The target is a 4'-phosphopantetheinyl transferase domain-containing protein from Pleosporales.

Target sequence: MLSSCTQHNTTPLTSMPPRAFPFPFRVGTDICSISRIRSVITKRNDGDPLRPLHQFLTRVLTSHEQQYFWQRFASADDILTKTDAVAAFLAGRFAAKEACRKACDHLDKNSRGFQRIMILPVTSLDRNEHQSSRPQGLILDEIYKARALSTDSTHAGFGHKAQSPLLLNVHELEGQLCEISISHDEDFATAVAIVPTTKGDSNL

Starting minibinder sequence: SESDMTPEQKAEFKRDRAEVIKEMMKTFIKGGDPDEYFAYSKMLYKAKSHEARLAAIATVRAALAEARQ

Structure prediction before any mutation:
């Protein structure tokens, strides 16, 4: 009745290293509270009502993503009356960037790391918002600063179009595309990222 | 310094600032340049003396009038 309890029925593997995962990608995931983001962007302050939102955008989004955000949300409606939709969008972008960062060993865990990650699309929403491709991540080779719109940049050598208000052509940006998926349910946004390893990765 | 202002001057400035911020949101956020909005907003909140605050309000009002031509 009692089954064998002796250890001789097992063959434990000792001192053997696990076999390497044979595919050249890593996976990251994250979950973000929408109400927490809403609280951050609507935080009471003695200054401009939009200041908390602007601080969040500057910390988390690249310059191109900030332009896309304003194009999407700067409608006839007061943006402060749409904070639920804004918070849900930003929570999705935040979760996606965190997922990308977790899948990359070389990205900083601070706001500088977020400036190396762009969530696509950042194309214009002029007429065909419903035609947007599924979201992708772009792990940038360089940090693109908000100063792309600095006036009188006398030292801007190339890419004058990249400094225009319509800096929406990702073909001008160097980096690694990655796959992401973003989902919203109730108070949460979640994301998964699959990021190729690069040849610059010394662990290959 | 803000200490050079009477309570009445402070209240007038806060009312004028609230008014121009509302118009700045309409003019610069919708269909405009958000960077211009935040540049003027920074000017309005950094001004502390009575003279600086009057100049900031006048500057923003001129910019709003020009943008609406």
């Amino acid at each position: 009745m009692l089954s064998s309890c002796t250890q001789h029925n097992t063959t434990p593997l000792t001192s053997m290293p696990p076999r390497a995962f044979p595919f050249p990608f890593r996976v990251g995931t994250d979950i973000c509270s929408i109400s927490r983001i809403r609280s951050v962007i609507t935080k009471r302050n003695d200054g401009d009502p939009l200041r908390p939102l602007h601080q969040f955008l500057t910390r988390v989004l690249t310059s191109h993503e900030q332009q896309y955000f304003w194009q999407r949300f700067a409608s006839a409606d007061d943006i402060l009356t749409k904070t639920d939709a804004v918070a849900a969008f930003l929570a999705g972008r935040f979760a996606a960037k965190e997922a990308c960062r977790k899948a990359c060993d070389h990205l900083d865990k601070n706001s500088r790391g977020f400036q190396r990650i762009m969530i696509l699309p950042v194309t214009s929403l002029d007429r065909n918002e419903h035609q947007s491709s599924r979201p992708q991540g772009l792990i940038l080779d360089e940090i693109y600063k908000a100063r792309a719109l600095s006036t009188d940049s006398t030292h801007a050598g190339f890419g004058h179009k990249a400094q225009s208000p319509l800096l929406l052509n990702v073909h001008e940006l160097e980096g690694q595309l990655c796959e992401i998926s973003i989902s919203h349910d109730e108070d949460f946004a979640t994301a998964v990222a699959i990021v190729p390893t690069t040849k610059g990765d010394s662990n290959l | 310094s803000e200490s050079d202002m009477t309570p009445e001057q402070k209240a007038e400035f806060k009312r004028d600032r609230a008014e121009v911020i509302k118009e700045m949101m309409k003019t610069f956020i919708k269909g405009g340049d958000p960077d211009e909005y935040f540049a003027y907003s920074k000017m309005l909140y950094k001004a502390k003396s009575h003279e600086a605050r009057l100049a900031a309000i006048a500057t923003v009002r001129a910019a709003l009038a020009e943008a609406r031509q």

All structures and effects on binding are computational predictions, not measurements.

## Round 1: F38→M

Consider F38→M, which is predicted to worsen binding. In binder helix 2, F38 rests against target L50, H54 and W70. Methionine keeps only the H54 contact, and the binder shifts. A flexible chain probably cannot cover this patch of aliphatic and aromatic side chains as a flat ring does. The starting design remains the current lead.

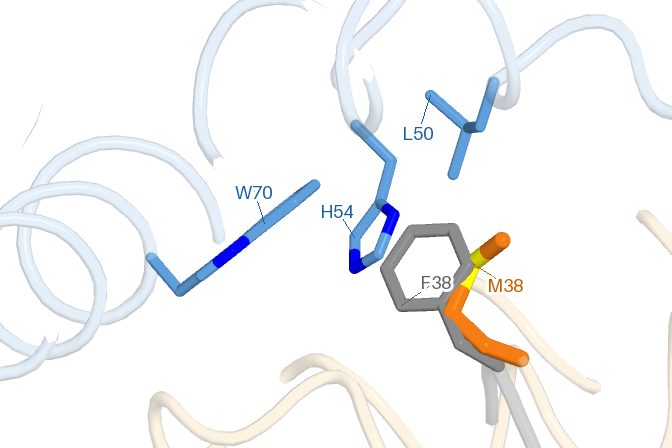
F38→M, with the old side chain in gray, the new one in orange and target L50, H54 and W70 in blue. Here and below, any dashes link polar atoms that lie close in one sampled model; the text goes by what most predictions agree on, which may be fewer bonds.

## Round 2: D33→Q

In the calculations, D33→Q appears to boost binding. Neither residue makes a stable target contact from this binder loop, but the binder repositions and its Y45 gains a hydrogen bond to the backbone of target G47. The benefit is presumably indirect, and the contacts do not show how removing the negative charge brings it about. Q33 is carried forward.

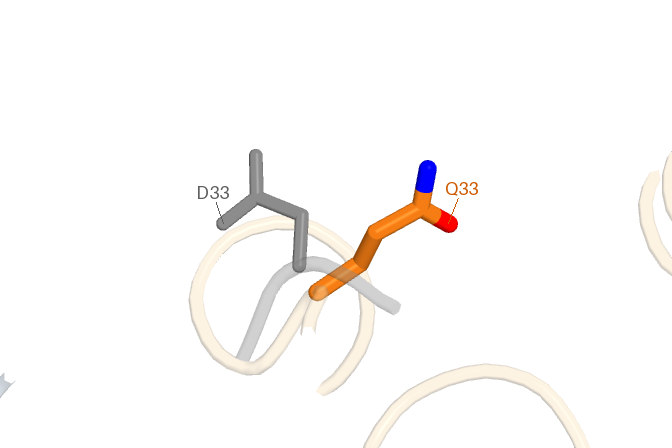
D33→Q, with no target residue near enough to be shown.

## Round 3: F38→Y

The model indicates that F38→Y greatly weakens the interface. Tyrosine still meets target H54 but loses L50 and W70. As the binder moves, its I29 leaves target L50, its P34 leaves target W70 and its Y45 loses the backbone hydrogen bond, although its K30 picks up target A74. The added hydroxyl may fit poorly in this largely nonpolar patch, so aromaticity alone seems insufficient. F38 stays.

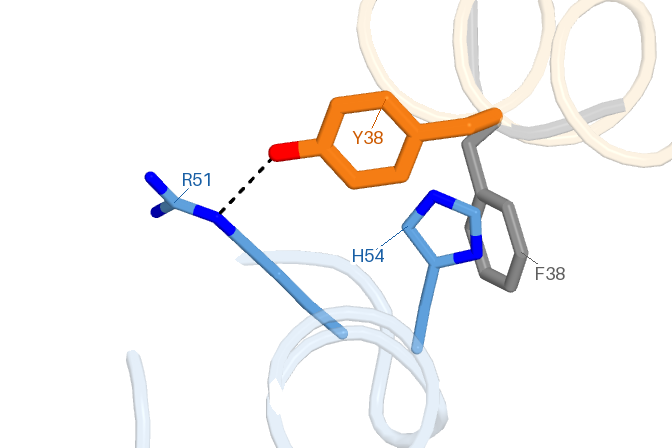
F38→Y beside target R51 and H54, with the previous binder superimposed on the new pose.

## Round 4: Y37→F

Placed in the current lead, Y37→F seems highly unfavorable to predicted binding. Y37, in binder helix 2, lies against target D48 and L50 and hydrogen-bonds to D48. Phenylalanine retains only L50. In the altered pose, binder M25 and I29 lose target L50 and binder P34 loses target W70, while new contacts form with target A74 and P49. Since only a hydroxyl is removed, its bond to the carboxylate likely helps hold the binder in place. Y37 is retained.

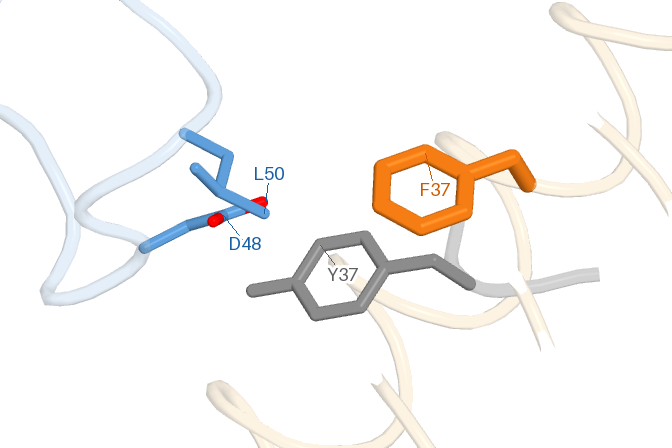
Y37→F with target D48 and L50.

## Round 5: Y45→R

Y45→R tends to improve binding in the model. Y45, in binder helix 2, contacts target G47 and D48 and hydrogen-bonds to the G47 backbone. Arginine gives these up to lie against target R51, an approach of like charges that does not readily explain the gain. However, the binder also shifts, bringing its R17 onto target G47 and its I21 onto target D48. This wider engagement of helix 1 may outweigh any repulsion. R45 joins Q33 in the current lead.

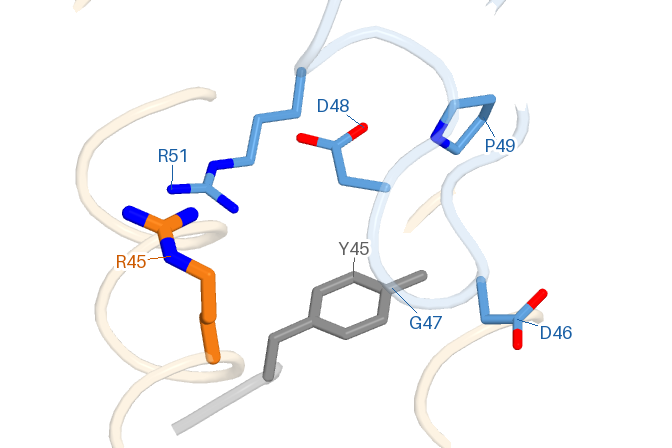
Y45→R with target D46, G47, D48, P49 and R51.

## Round 6: E36→I

As computed, E36→I appears to be neutral. E36, in binder helix 2, has no persistent target contact, and isoleucine only grazes target F158. The added hydrophobic surface probably buries too little to matter, and the replacement is not adopted.

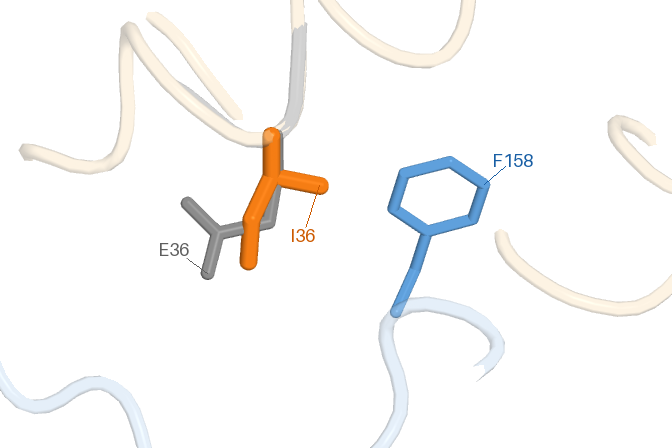
E36→I near target F158, with the previous binder overlaid on the new pose.

## Round 7: M25→Y

The model suggests that M25→Y leaves the interface about as strong as before. M25, in binder helix 1, sits against target P49, L50 and L80. Tyrosine keeps L50, reaches target D77, D78 and I79, and hydrogen-bonds to the target backbone at A76 and I79. Binder R17 also bonds to the backbone of target D46, but binder I21 and I29 lose target P49 and L50, respectively. Polar gains and nonpolar losses plausibly cancel. M25 stays.

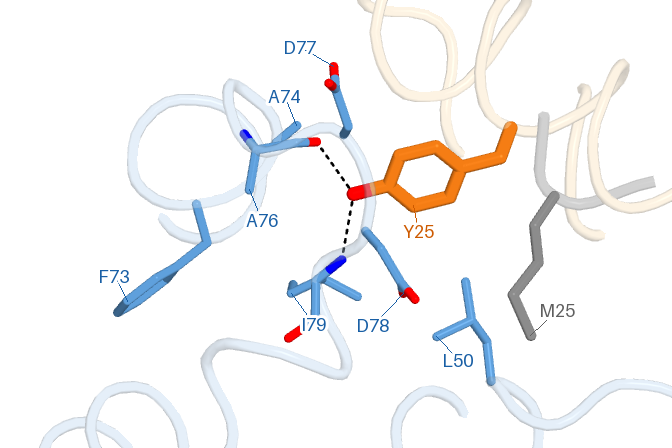
M25→Y with target L50, F73, A74, A76, D77, D78 and I79.

## Round 8: Y37→L

It seems that Y37→L is strongly unfavorable to computed binding. Leucine preserves the contact with target L50 but neither touches nor hydrogen-bonds to target D48. The binder moves, separating its I21 from target D48 and its I29 from target L50. A new salt bridge from binder R45 to target D48 does not compensate. As with phenylalanine, hydrophobic contact appears inadequate without the tyrosine hydroxyl. The current lead is unchanged.

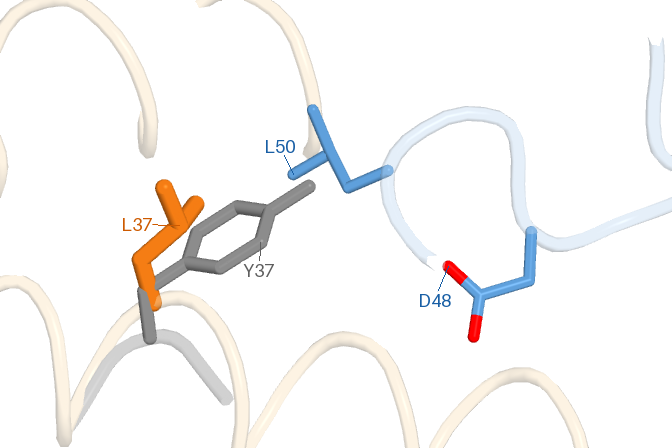
Y37→L with target D48 and L50.

## Round 9: K30→R

Consider K30→R, which is expected to leave binding much the same. K30, in binder helix 1, contacts target A76, whereas arginine only brushes target A74 and A76. Neither forms a salt bridge, which may be why exchanging one cation for another matters little. K30 is kept.

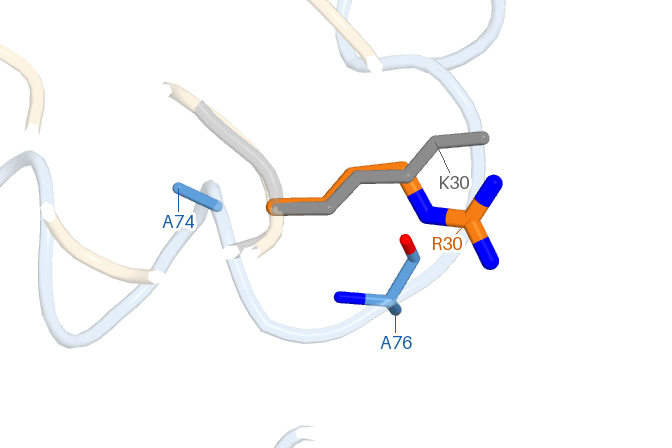
K30→R near target A74 and A76, with the previous binder superimposed on the new pose.

## Round 10: F38→L

According to the predictions, F38→L severely compromises binding. Leucine holds on to target H54 but loses L50 and W70, and binder I21 parts from target D48. Methionine, tyrosine and leucine thus all forfeit the same partners, suggesting that the site needs both the shape and the nonpolar edge of a phenyl ring. F38 remains.

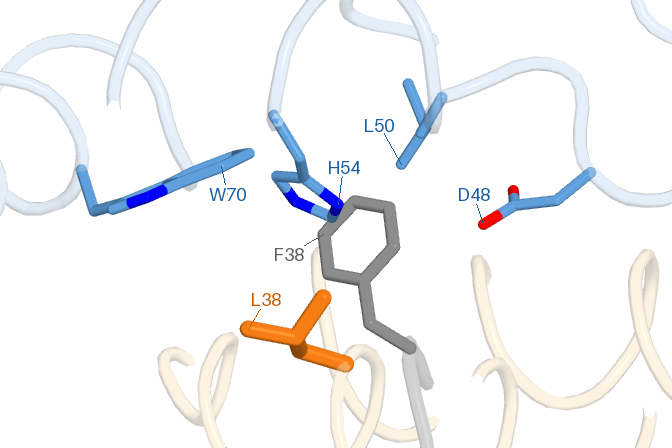
F38→L with target D48, L50, H54 and W70.

## Round 11: P34→V

In the model, P34→V leaves the strength of the interface essentially intact. Both residues lean on target W70 from the start of binder helix 2, although the pose changes and binder I21 loses target P49. A small nonpolar side chain may be all this contact requires. The current lead keeps proline.

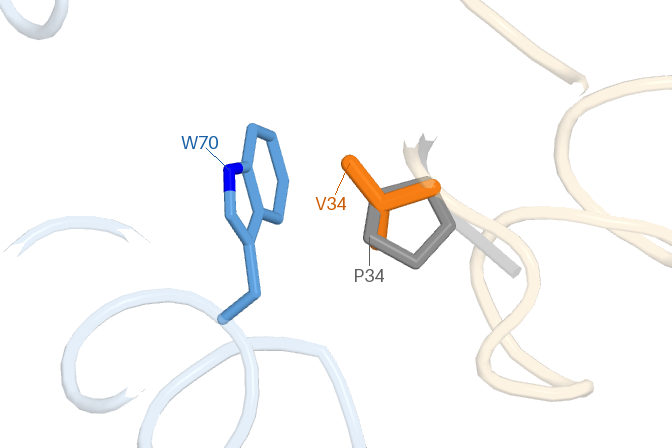
P34→V beside target W70, with the previous binder overlaid on the new pose.

## Round 12: M25→W

Introduced into the current lead, M25→W seems unfavorable to predicted binding. Tryptophan keeps target L50 and trades target P49 and L80 for D78 and I79. The binder shifts, and its I21 also loses target P49. Tyrosine makes a similar trade but adds hydrogen bonds to the target backbone, so the bulkier indole may incur the cost without the compensation. The replacement is discarded.

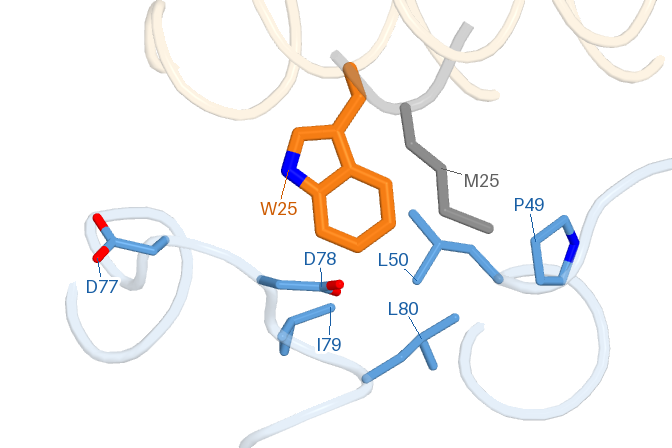
M25→W with target P49, L50, D77, D78, I79 and L80.

## Round 13: K30→E

K30→E tends to leave modelled binding alone. Lysine's contact with target A76 gives way to glancing contacts with target A74 and A76, and binder I21 loses target P49. Tolerance of both arginine and glutamate suggests that charge contributes little at this position. K30 is again retained.

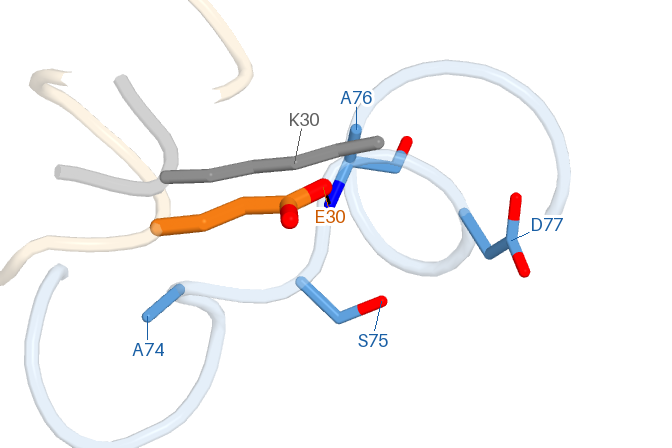
K30→E with target A74, S75, A76 and D77.

## Round 14: L54→K

By the calculations, L54→K appears neutral. Neither leucine nor lysine engages the target consistently from this position in binder helix 3, which probably explains why the added charge has little effect. The replacement is not carried forward.

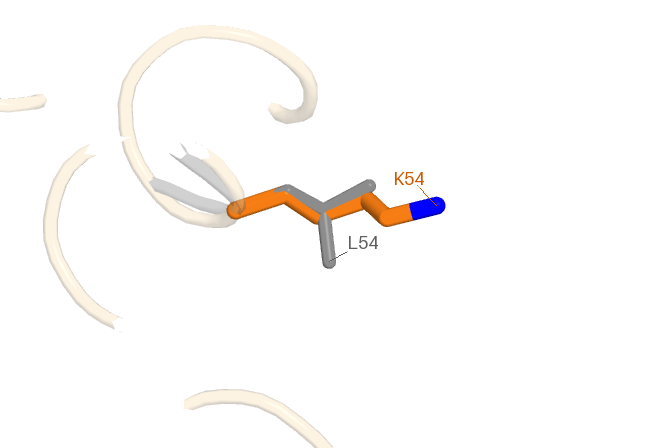
L54→K, with the previous binder superimposed on the new pose and no target residue close enough to show.

## Round 15: I29→L

The model finds that I29→L neither strengthens nor weakens the interface appreciably. I29, in binder helix 1, spans target L50 and W70, while leucine touches only W70. Binder I21 loses target P49, and binder R17 gains a hydrogen bond to the backbone of target D46. The isomer seemingly preserves enough nonpolar contact, perhaps aided by that bond. I29 stays.

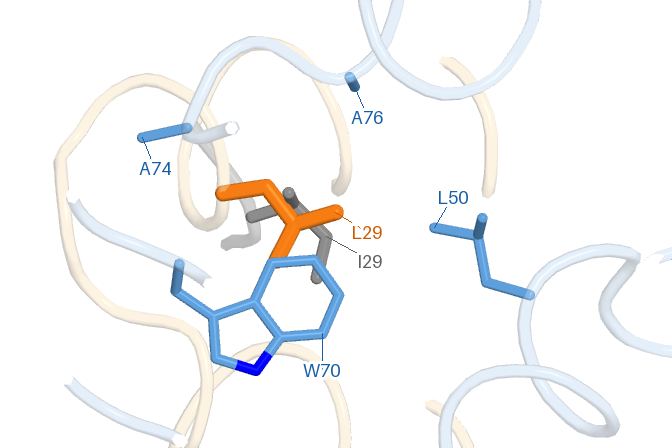
I29→L with target L50, W70, A74 and A76.

## Final design and target preferences

The best design overall is D33→Q/Y45→R, which is predicted to bind far better than the starting design and has a confidently modelled interface.

Final sequence: SESDMTPEQKAEFKRDRAEVIKEMMKTFIKGGQPDEYFAYSKMLRKAKSHEARLAAIATVRAALAEARQ

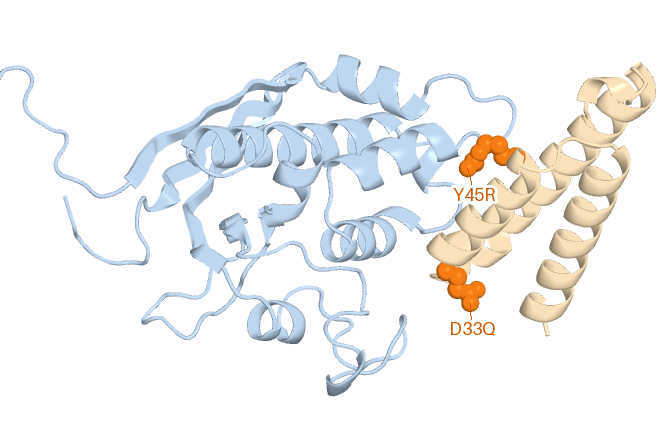
The final complex, with the target in pale blue, the binder in pale orange and the D33→Q/Y45→R side chains as orange spheres.

The predictions favor a binder that covers target L50, H54 and W70 with hydrophobic side chains while donating hydrogen bonds to target D48. The most demanding binder positions tested are in helix 2. Position 38 calls for phenylalanine, which spans that patch, and position 37 for tyrosine, which bonds to target D48 alongside the untested binder S41.

Around this core, binder M25, I29 and P34 supply nonpolar contact with more latitude, accepting tyrosine, leucine and valine, respectively, without predicted gain. Binder R17 and I21, also untested, lie along the target loop from G47 to P49. The binder fares better with glutamine than aspartate at 33, and with arginine than tyrosine at 45, possibly through changes in how it sits. Its positions 30, 36 and 54 are indifferent to the replacements tried.

The predictions argue against placing tryptophan at binder position 25, removing the hydrogen-bonding hydroxyl at 37, or exchanging the phenyl ring at 38 for an aliphatic or hydroxylated side chain.